Mutations of a minibinder against bacterial thioredoxin

The starting design was a 76-residue minibinder modelled against bacterial thioredoxin, a small redox protein.

Target sequence: MSEEQMLILDDENFYNKTRSGLILVDFYADWCGPCKMLAPVLEAAAARLGSKATIAKLDIDASHKIAGSFQVTSVPTMILFKDGKEVNRLVGLRDEEAIVNFVLAAQ

Starting design: MSEVERFLELARKKPGKPVELKGRAEKDGKGRVTLRVAILFKDGDILTALLLRIIVPESEDKKIYERIREEVKKLQ

Here is the predicted structure of the unmutated complex.
Amino acid sequence: MSEEQMLILDDENFYNKTRSGLILVDFYADWCGPCKMLAPVLEAAAARLGSKATIAKLDIDASHKIAGSFQVTSVPTMILFKDGKEVNRLVGLRDEEAIVNFVLAAQ
Amino acid sequence: MSEVERFLELARKKPGKPVELKGRAEKDGKGRVTLRVAILFKDGDILTALLLRIIVPESEDKKIYERIREEVKKLQ
């Protein structure tokens, strides 16, 4: 069953959308194989996390300022924000359990 | 240092081994090309892609891609 669409971030809305709560941002590119493999994993993780956290996506080809500000050169890179501040990051394709545990550890 | 040289420096320092190289070139119709290059790395179970996006003269895109291809081959 298709889940609710994930939050889409870009250079214009990034800070407004990440300023509060626990938000995992997937930095990706459309032409990145591992990024495509991560997409269904993130949907499953979002379902498990429920209201505890938000999973968002940012296309590094479309949003150069934010990707540059966080020095994202390898994808996928998942950066976890708590109340607007980066608290940790994961680089590379990971499974659902790893992502859920990564996010919940920062509560 | 050029964007290409910085990209290659990142590739040389990246953990794991390159397992795939992809390139795409998109012309703007005015003598320039957006060149996108991806190196897929595998480090144990972890897959990542290192990406380069640059705008270059159309006359240079193949030369730049071949340079990257040769340097990546050395990492394999």

The binder's third strand lay along the target, with backbone hydrogen bonds from Leu47 to target Leu93 and from Ala49 to target Val75. On that strand, Ile46 met target Gly92 and Arg94, Leu47 met Pro34 and Leu93, Thr48 met Val91, Leu50 met Thr73, and Leu51 met Trp31 and Val75. From the second strand, Arg36 and Ala38 rested against target Trp31, and Leu40 against Pro34. Binder Leu10 touched target Thr73, while Lys14 and Arg53 hydrogen-bonded to target Ser74 and His64, respectively.

All structures and binding outcomes here were computational estimates, and none was measured. Each variant was compared with the best design up to that point, called the parent sequence.

Variant 1. Changing binder leucine 40 to isoleucine and aspartate 61 to tyrosine raised computed binding. Ile40 kept the leucine's contact with target Pro34, and its branched shape may have suited the second strand. Position 61, in the second helix, had no consistent target contact before or after. Neither mutation could be credited alone, and both entered the parent sequence.

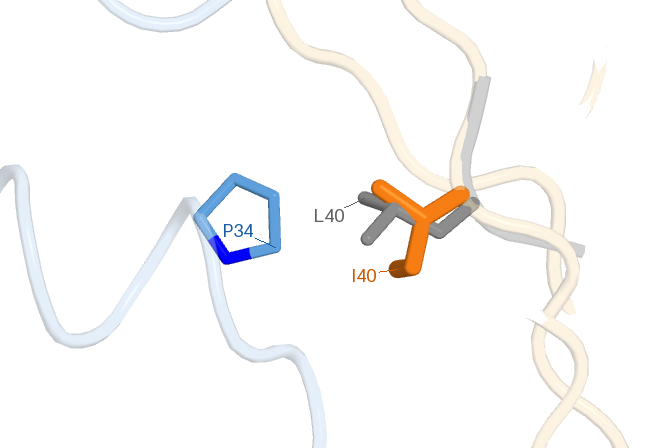
Leucine 40 to isoleucine beside target Pro34, with the old side chain in gray, the new one in orange and the target in blue. Each close-up shows one of several predicted models, with close polar atoms joined by dashes; the description keeps to bonds found in a majority of the models.

Variant 2. With isoleucine 46 to tyrosine and leucine 51 to tyrosine, the binder was expected to be much weaker. These third-strand positions had touched target Gly92 and Arg94, and Trp31 and Val75, respectively. The variant could not be placed reliably on the target, so its contacts were unknown. Either ring may have been too bulky, and the pair was dropped.

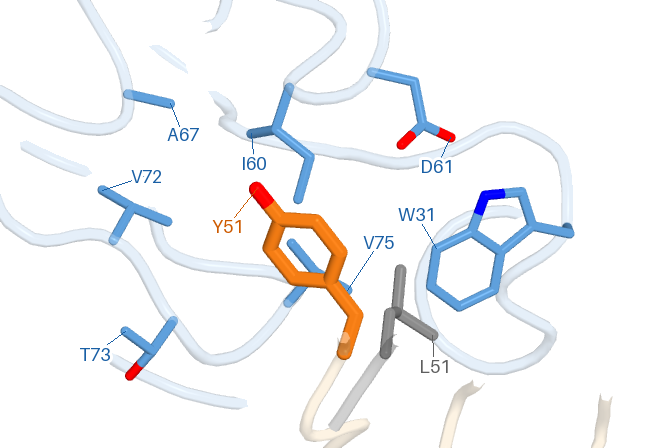
Leucine 51 to tyrosine, with target Trp31, Ile60, Asp61, Thr73 and Val75 among the residues shown.

Variant 3. Alanine 49 to asparagine was predicted to destabilize the complex severely. Asn49 kept the backbone bond to target Val75 and reached Cys32, and binder Leu51 gained a backbone bond to Thr73. However, Ile40 came away from target Pro34, and the Leu47 side chain from Leu93. The larger, polar residue probably displaced its hydrophobic neighbours, and alanine stayed.

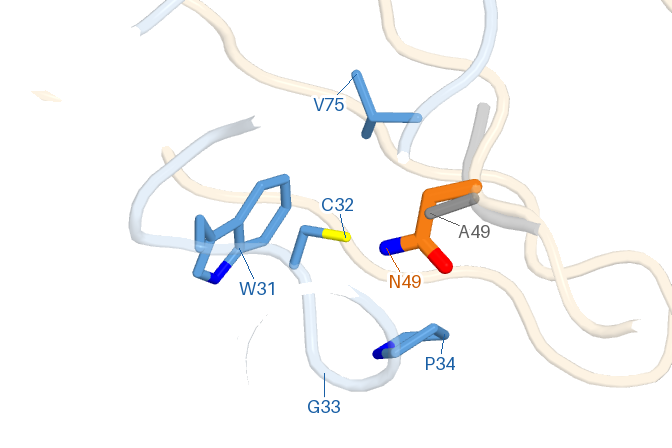
Alanine 49 to asparagine near target Trp31, Cys32, Gly33, Pro34 and Val75.

Variant 4. Lysine 14 to tryptophan left computed binding about level. In the parent sequence this loop lysine only grazed target Ser74, whereas the tryptophan lay against it. Binder Lys22 and Arg24 picked up contacts with target Trp31, and Leu51 with Ile60, while Thr48 left Val91. The extra contacts brought no evident benefit, and the mutation was not kept.

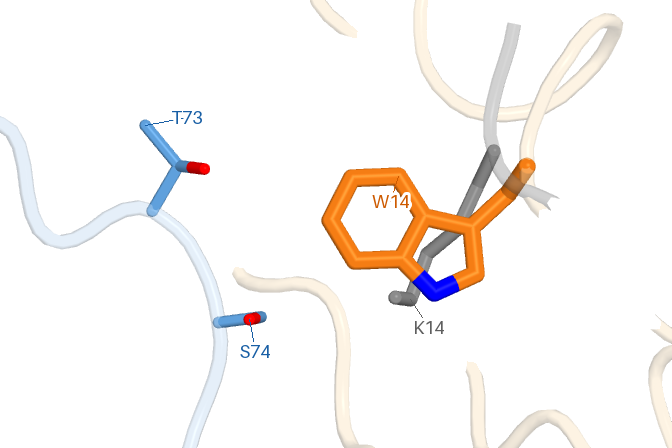
Lysine 14 to tryptophan beside target Thr73 and Ser74.

Variant 5. The combination of alanine 49 to glycine and arginine 53 to leucine underperformed in silico. Gly49 retained the backbone bond to target Val75, position 53 stayed at the fringe of target Asp61, and binder Thr48 gained a contact with Gly92. Glycine may have loosened the strand, or losing a positive charge near the aspartate may have mattered. The effects could not be separated, and neither mutation was retained.

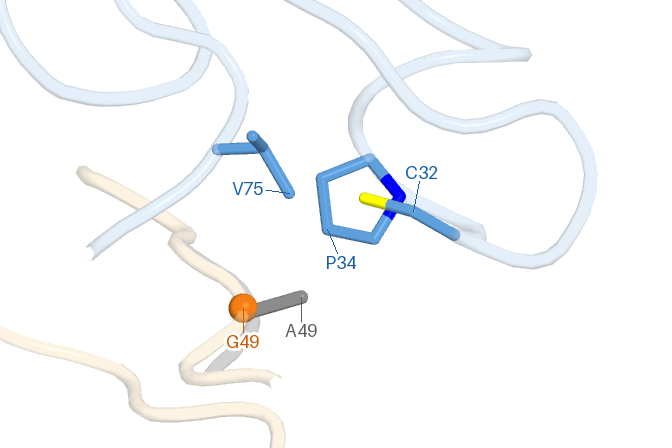
Alanine 49 to glycine near target Cys32, Pro34 and Val75.

Variant 6. Lysine 14 to isoleucine made the design more likely to bind, by the model. Like the lysine, Ile14 only brushed target Ser74, and binder Thr48 lost its contact with Val91, so the contacts did not explain the gain. An effect on the loop's shape was possible. Ile14 joined the parent sequence.

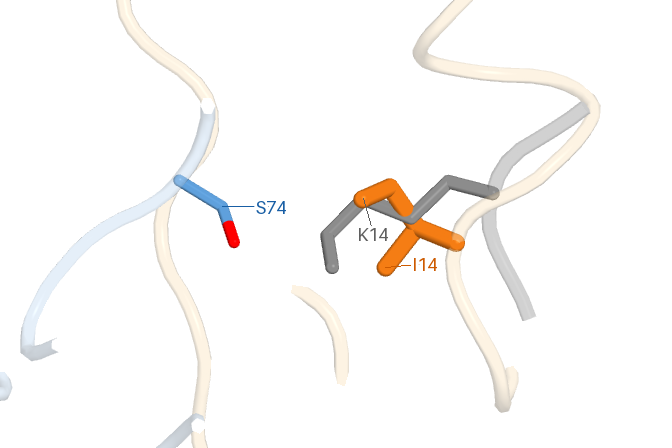
Lysine 14 to isoleucine beside target Ser74.

Variant 7. Alanine 49 to serine performed about as well as the parent sequence in silico. The backbone bond to target Val75 persisted, and neighbouring Thr48 came against target Ser74. Serine adds only a hydroxyl, so it apparently fitted where asparagine had not. Alanine was kept.

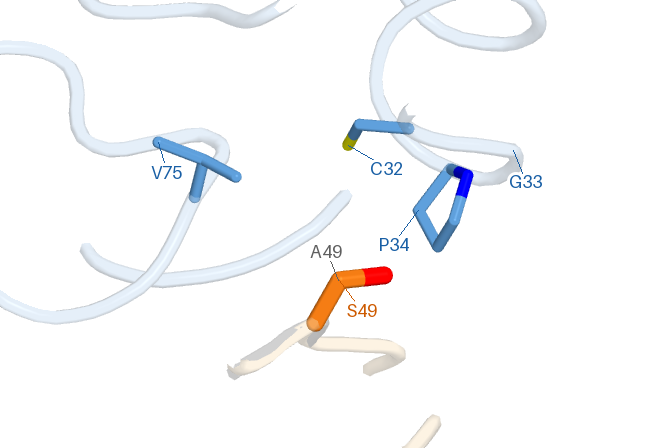
Alanine 49 to serine near target Cys32, Gly33, Pro34 and Val75.

Variant 8. After leucine 50 to phenylalanine, computed binding went down sharply. The leucine had rested on target Ser74, but the ring lay against Thr73, which binder Leu10 no longer touched. Binder Arg36 gained a salt bridge to target Asp61, and Leu51 a backbone bond to Thr73. The ring seemed to have crowded the first helix away and shifted the binder, and it was discarded.

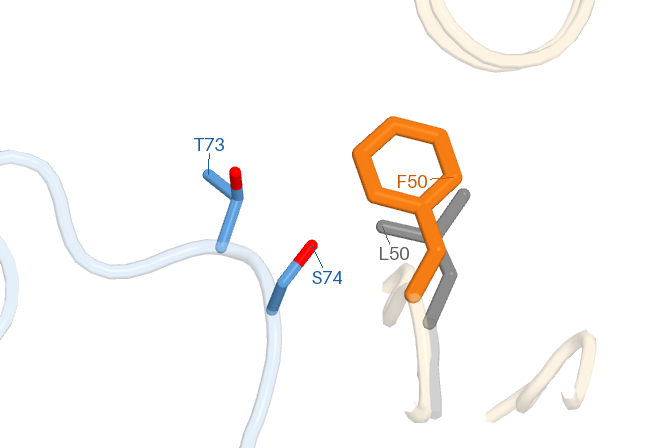
Leucine 50 to phenylalanine beside target Thr73 and Ser74.

Variant 9. Leucine 47 to tyrosine, together with alanine 49 to aspartate, gave a design expected to be a far weaker binder. Both backbone bonds survived, but the Tyr47 side chain touched only target Pro34, giving up Met37 and Leu93. Asp49 pressed against target Cys32 and Pro34, and binder Ile40 lost Pro34. A charge on this nonpolar patch was a plausible cause, as with the polar asparagine, although the tyrosine may have contributed. Both were dropped.

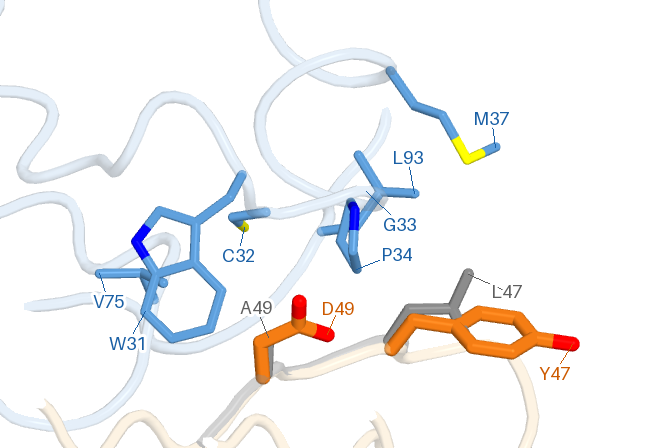
Leucine 47 to tyrosine and alanine 49 to aspartate, near target Cys32, Pro34, Met37, Val75 and Leu93.

Variant 10. Alanine 38 to proline was predicted to leave the stability of the complex essentially unchanged. Proline often disrupts a strand, but here it kept the alanine's contact with target Trp31. Binder Ala49 gained target Cys32 and Arg53 gained Trp31, while Leu50 left Ser74. The position appeared tolerant, and the parent sequence stood.

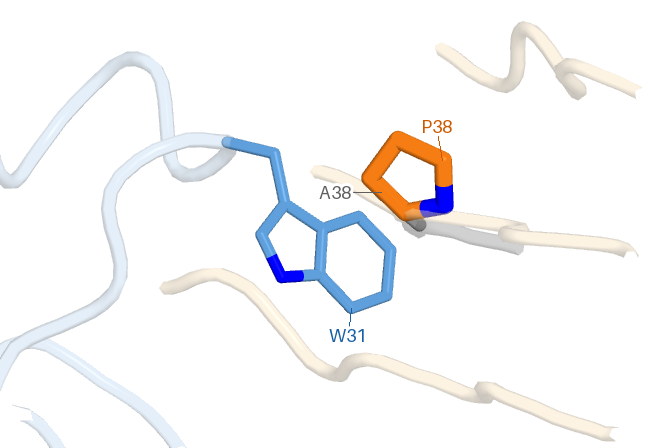
Alanine 38 to proline beside target Trp31.

Variant 11. Leucine 51 to phenylalanine underperformed badly in silico. The leucine had touched target Trp31 and Val75; the ring kept Trp31 but left Val75 for Ile60 and Asp61. As in variant 8, a backbone bond to target Thr73 and a salt bridge from Arg36 to target Asp61 appeared, and position 50 moved from Ser74 to Thr73. This suggested that a ring too large for the site had shifted the strand. Leucine remained.

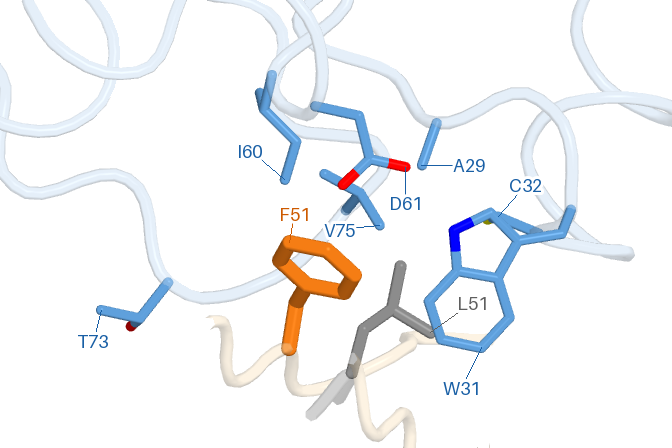
Leucine 51 to phenylalanine among target Ala29, Trp31, Cys32, Ile60, Asp61, Thr73 and Val75.

Variant 12. Alanine 38 to glutamate was predicted to stabilize the complex. The alanine had touched target Trp31, whereas the longer glutamate lay along Cys32 and hydrogen-bonded to the backbone of Gly33. Binder Ala49 also gained a contact with target Pro34. Gly33 sits at the start of a helix, where free backbone NH groups suit a carboxylate, and this probably explained the gain. Glu38 was carried into the parent sequence.

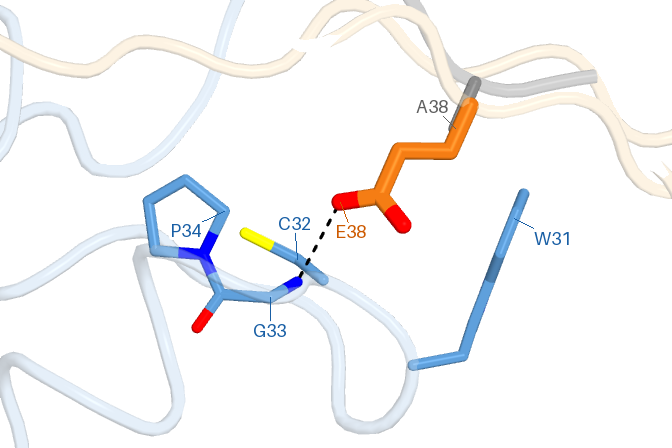
Alanine 38 to glutamate near target Trp31, Cys32, Gly33 and Pro34.

Variant 13. With arginine 36 to leucine, the design was about as likely to bind as before, by the model. Leucine took over the second-strand contact with target Trp31, and binder Arg53 formed a salt bridge with target Asp61. Covering the tryptophan apparently did not require a charge at position 36. The mutation was not adopted.

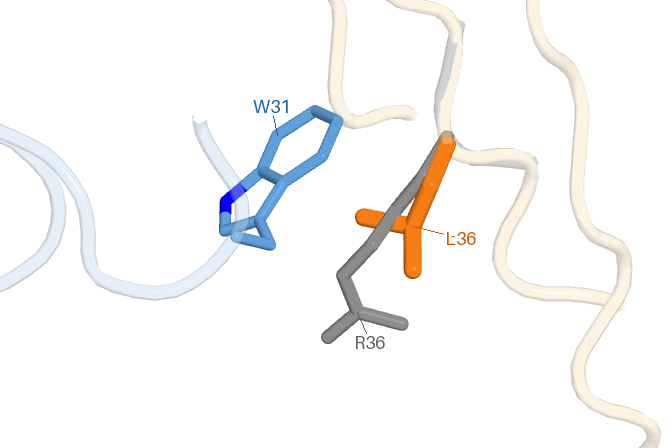
Arginine 36 to leucine beside target Trp31.

Variant 14. Leucine 52 to glutamate sent computed binding far down. Both residues made only glancing contact with target Trp31, and the noted loss was that of binder Leu50 against Ser74. The contacts hardly accounted for so large a drop. Leu52 may have supported the third strand from within the binder, where a charge would be costly, and it was retained.

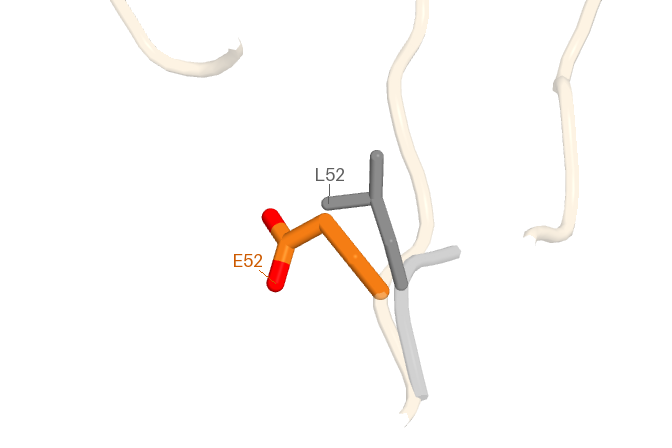
Leucine 52 to glutamate, with no target residue close enough to be drawn.

Variant 15. Arginine 36 to isoleucine yielded a design expected to be a weaker binder. Ile36 still touched target Trp31, but binder Glu38 lost its contact with Cys32. Since leucine had been tolerated, the missing charge was an unlikely explanation. Isoleucine branches closer to the backbone and may have disturbed the nearby glutamate. Arginine stayed.

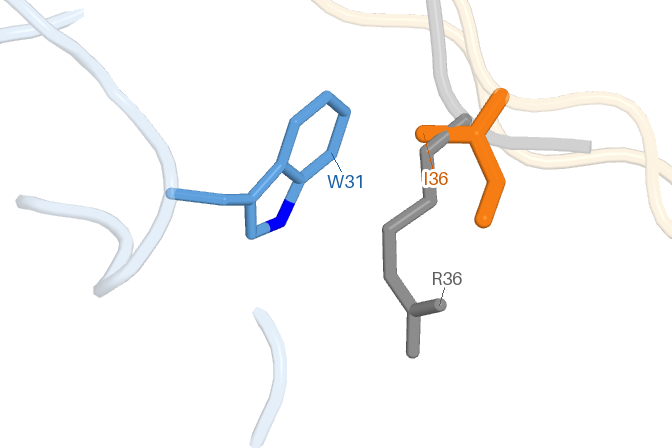
Arginine 36 to isoleucine beside target Trp31.

Variant 16. Alanine 49 to serine, now in the parent sequence containing Glu38, made no real difference to computed binding. Serine held the backbone bond to target Val75 but lacked the alanine's contact with Pro34. As in variant 7, a small side chain seemed sufficient, and alanine was left in place.

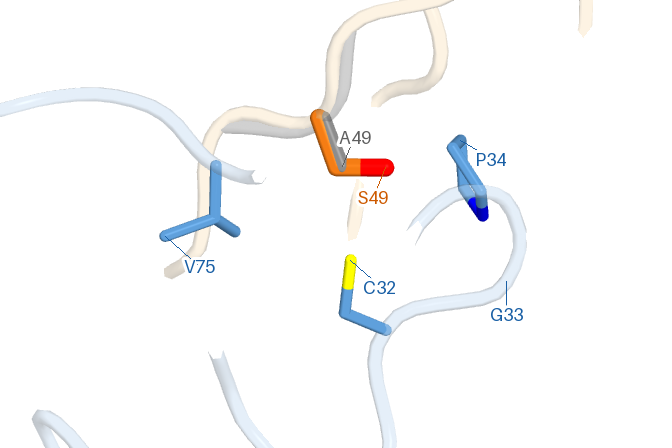
Alanine 49 to serine, shown with target Cys32, Gly33, Pro34 and Val75.

Variant 17. Leucine 47 to alanine roughly matched the parent sequence in silico. The shorter side chain no longer reached target Met37, but it still touched Pro34 and Leu93, and the backbone bond to Leu93 held. The far end of the leucine therefore seemed to add little. The mutation was not carried forward.

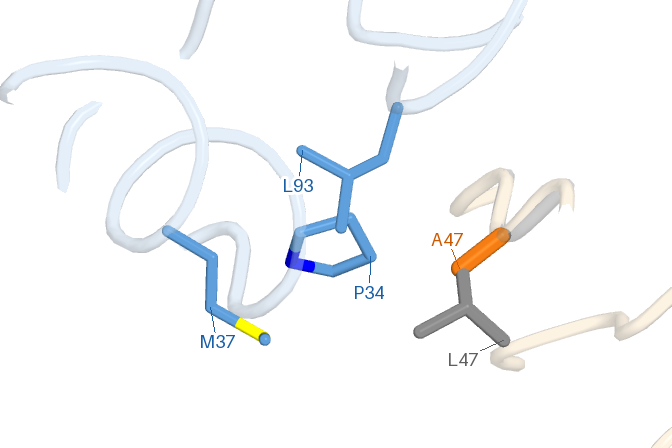
Leucine 47 to alanine near target Pro34, Met37 and Leu93.

Variant 18. Isoleucine 40 to valine with leucine 51 to phenylalanine was predicted to destabilize the complex greatly. Val40 kept the contact with target Pro34, while Phe51 again held Trp31 but left Val75 and touched Asp61. The salt bridge from Arg36 to target Asp61 returned, and Glu38 touched Trp31. Phenylalanine alone had caused a similar predicted loss, making it the likely cause. Neither mutation was kept.

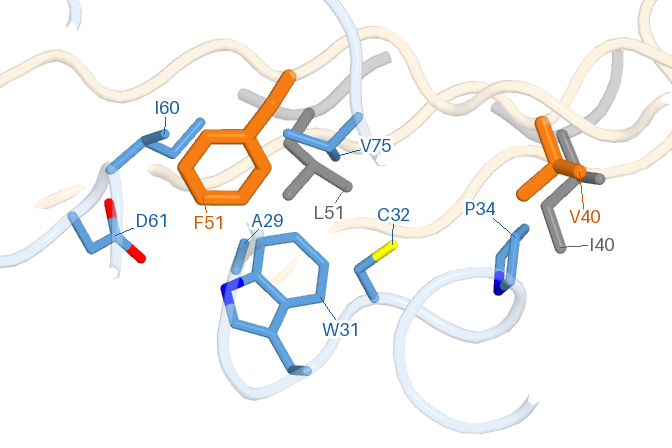
Leucine 51 to phenylalanine and isoleucine 40 to valine, near target Trp31, Pro34, Ile60, Asp61 and Val75.

The best design overall was variant 12, which carried Ile14, Glu38, Ile40 and Tyr61. It was expected to be a much stronger binder than the starting design, and its interface was modelled with confidence.

Final design: MSEVERFLELARKIPGKPVELKGRAEKDGKGRVTLRVEIIFKDGDILTALLLRIIVPESEYKKIYERIREEVKKLQ

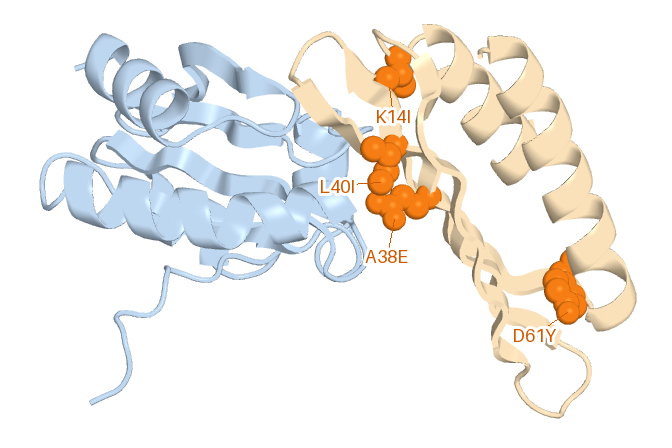
The whole final complex, with the target in pale blue, the binder in pale orange and the side chains that differ from the start as orange spheres.

For this target, the predictions favored a strand with backbone bonds from binder positions 47 and 49 to target Leu93 and Val75, lined with modestly sized side chains. Position 49 suited alanine or serine, and position 47 leucine or alanine. Leucine was preferred at position 50 against target Ser74, at 51 against Trp31 and Val75, and at 52 despite its scant target contact. Ile46, by target Gly92 and Arg94, and Leu10, by Thr73, completed this side, although neither was mutated alone.

On the second strand, the predictions favored glutamate at position 38 to reach the backbone of target Gly33, and arginine or leucine at 36 over Trp31. Isoleucine at 40 covered Pro34, though its benefit was never separated from that of Tyr61. Isoleucine was also favored at loop position 14, for unclear reasons.

The predictions argued against aromatic rings at positions 50 and 51, asparagine and probably aspartate at 49, glutamate at 52, and isoleucine at 36. New salt bridges and backbone bonds did not rescue computed binding when a bulky residue appeared to displace the existing hydrophobic contacts.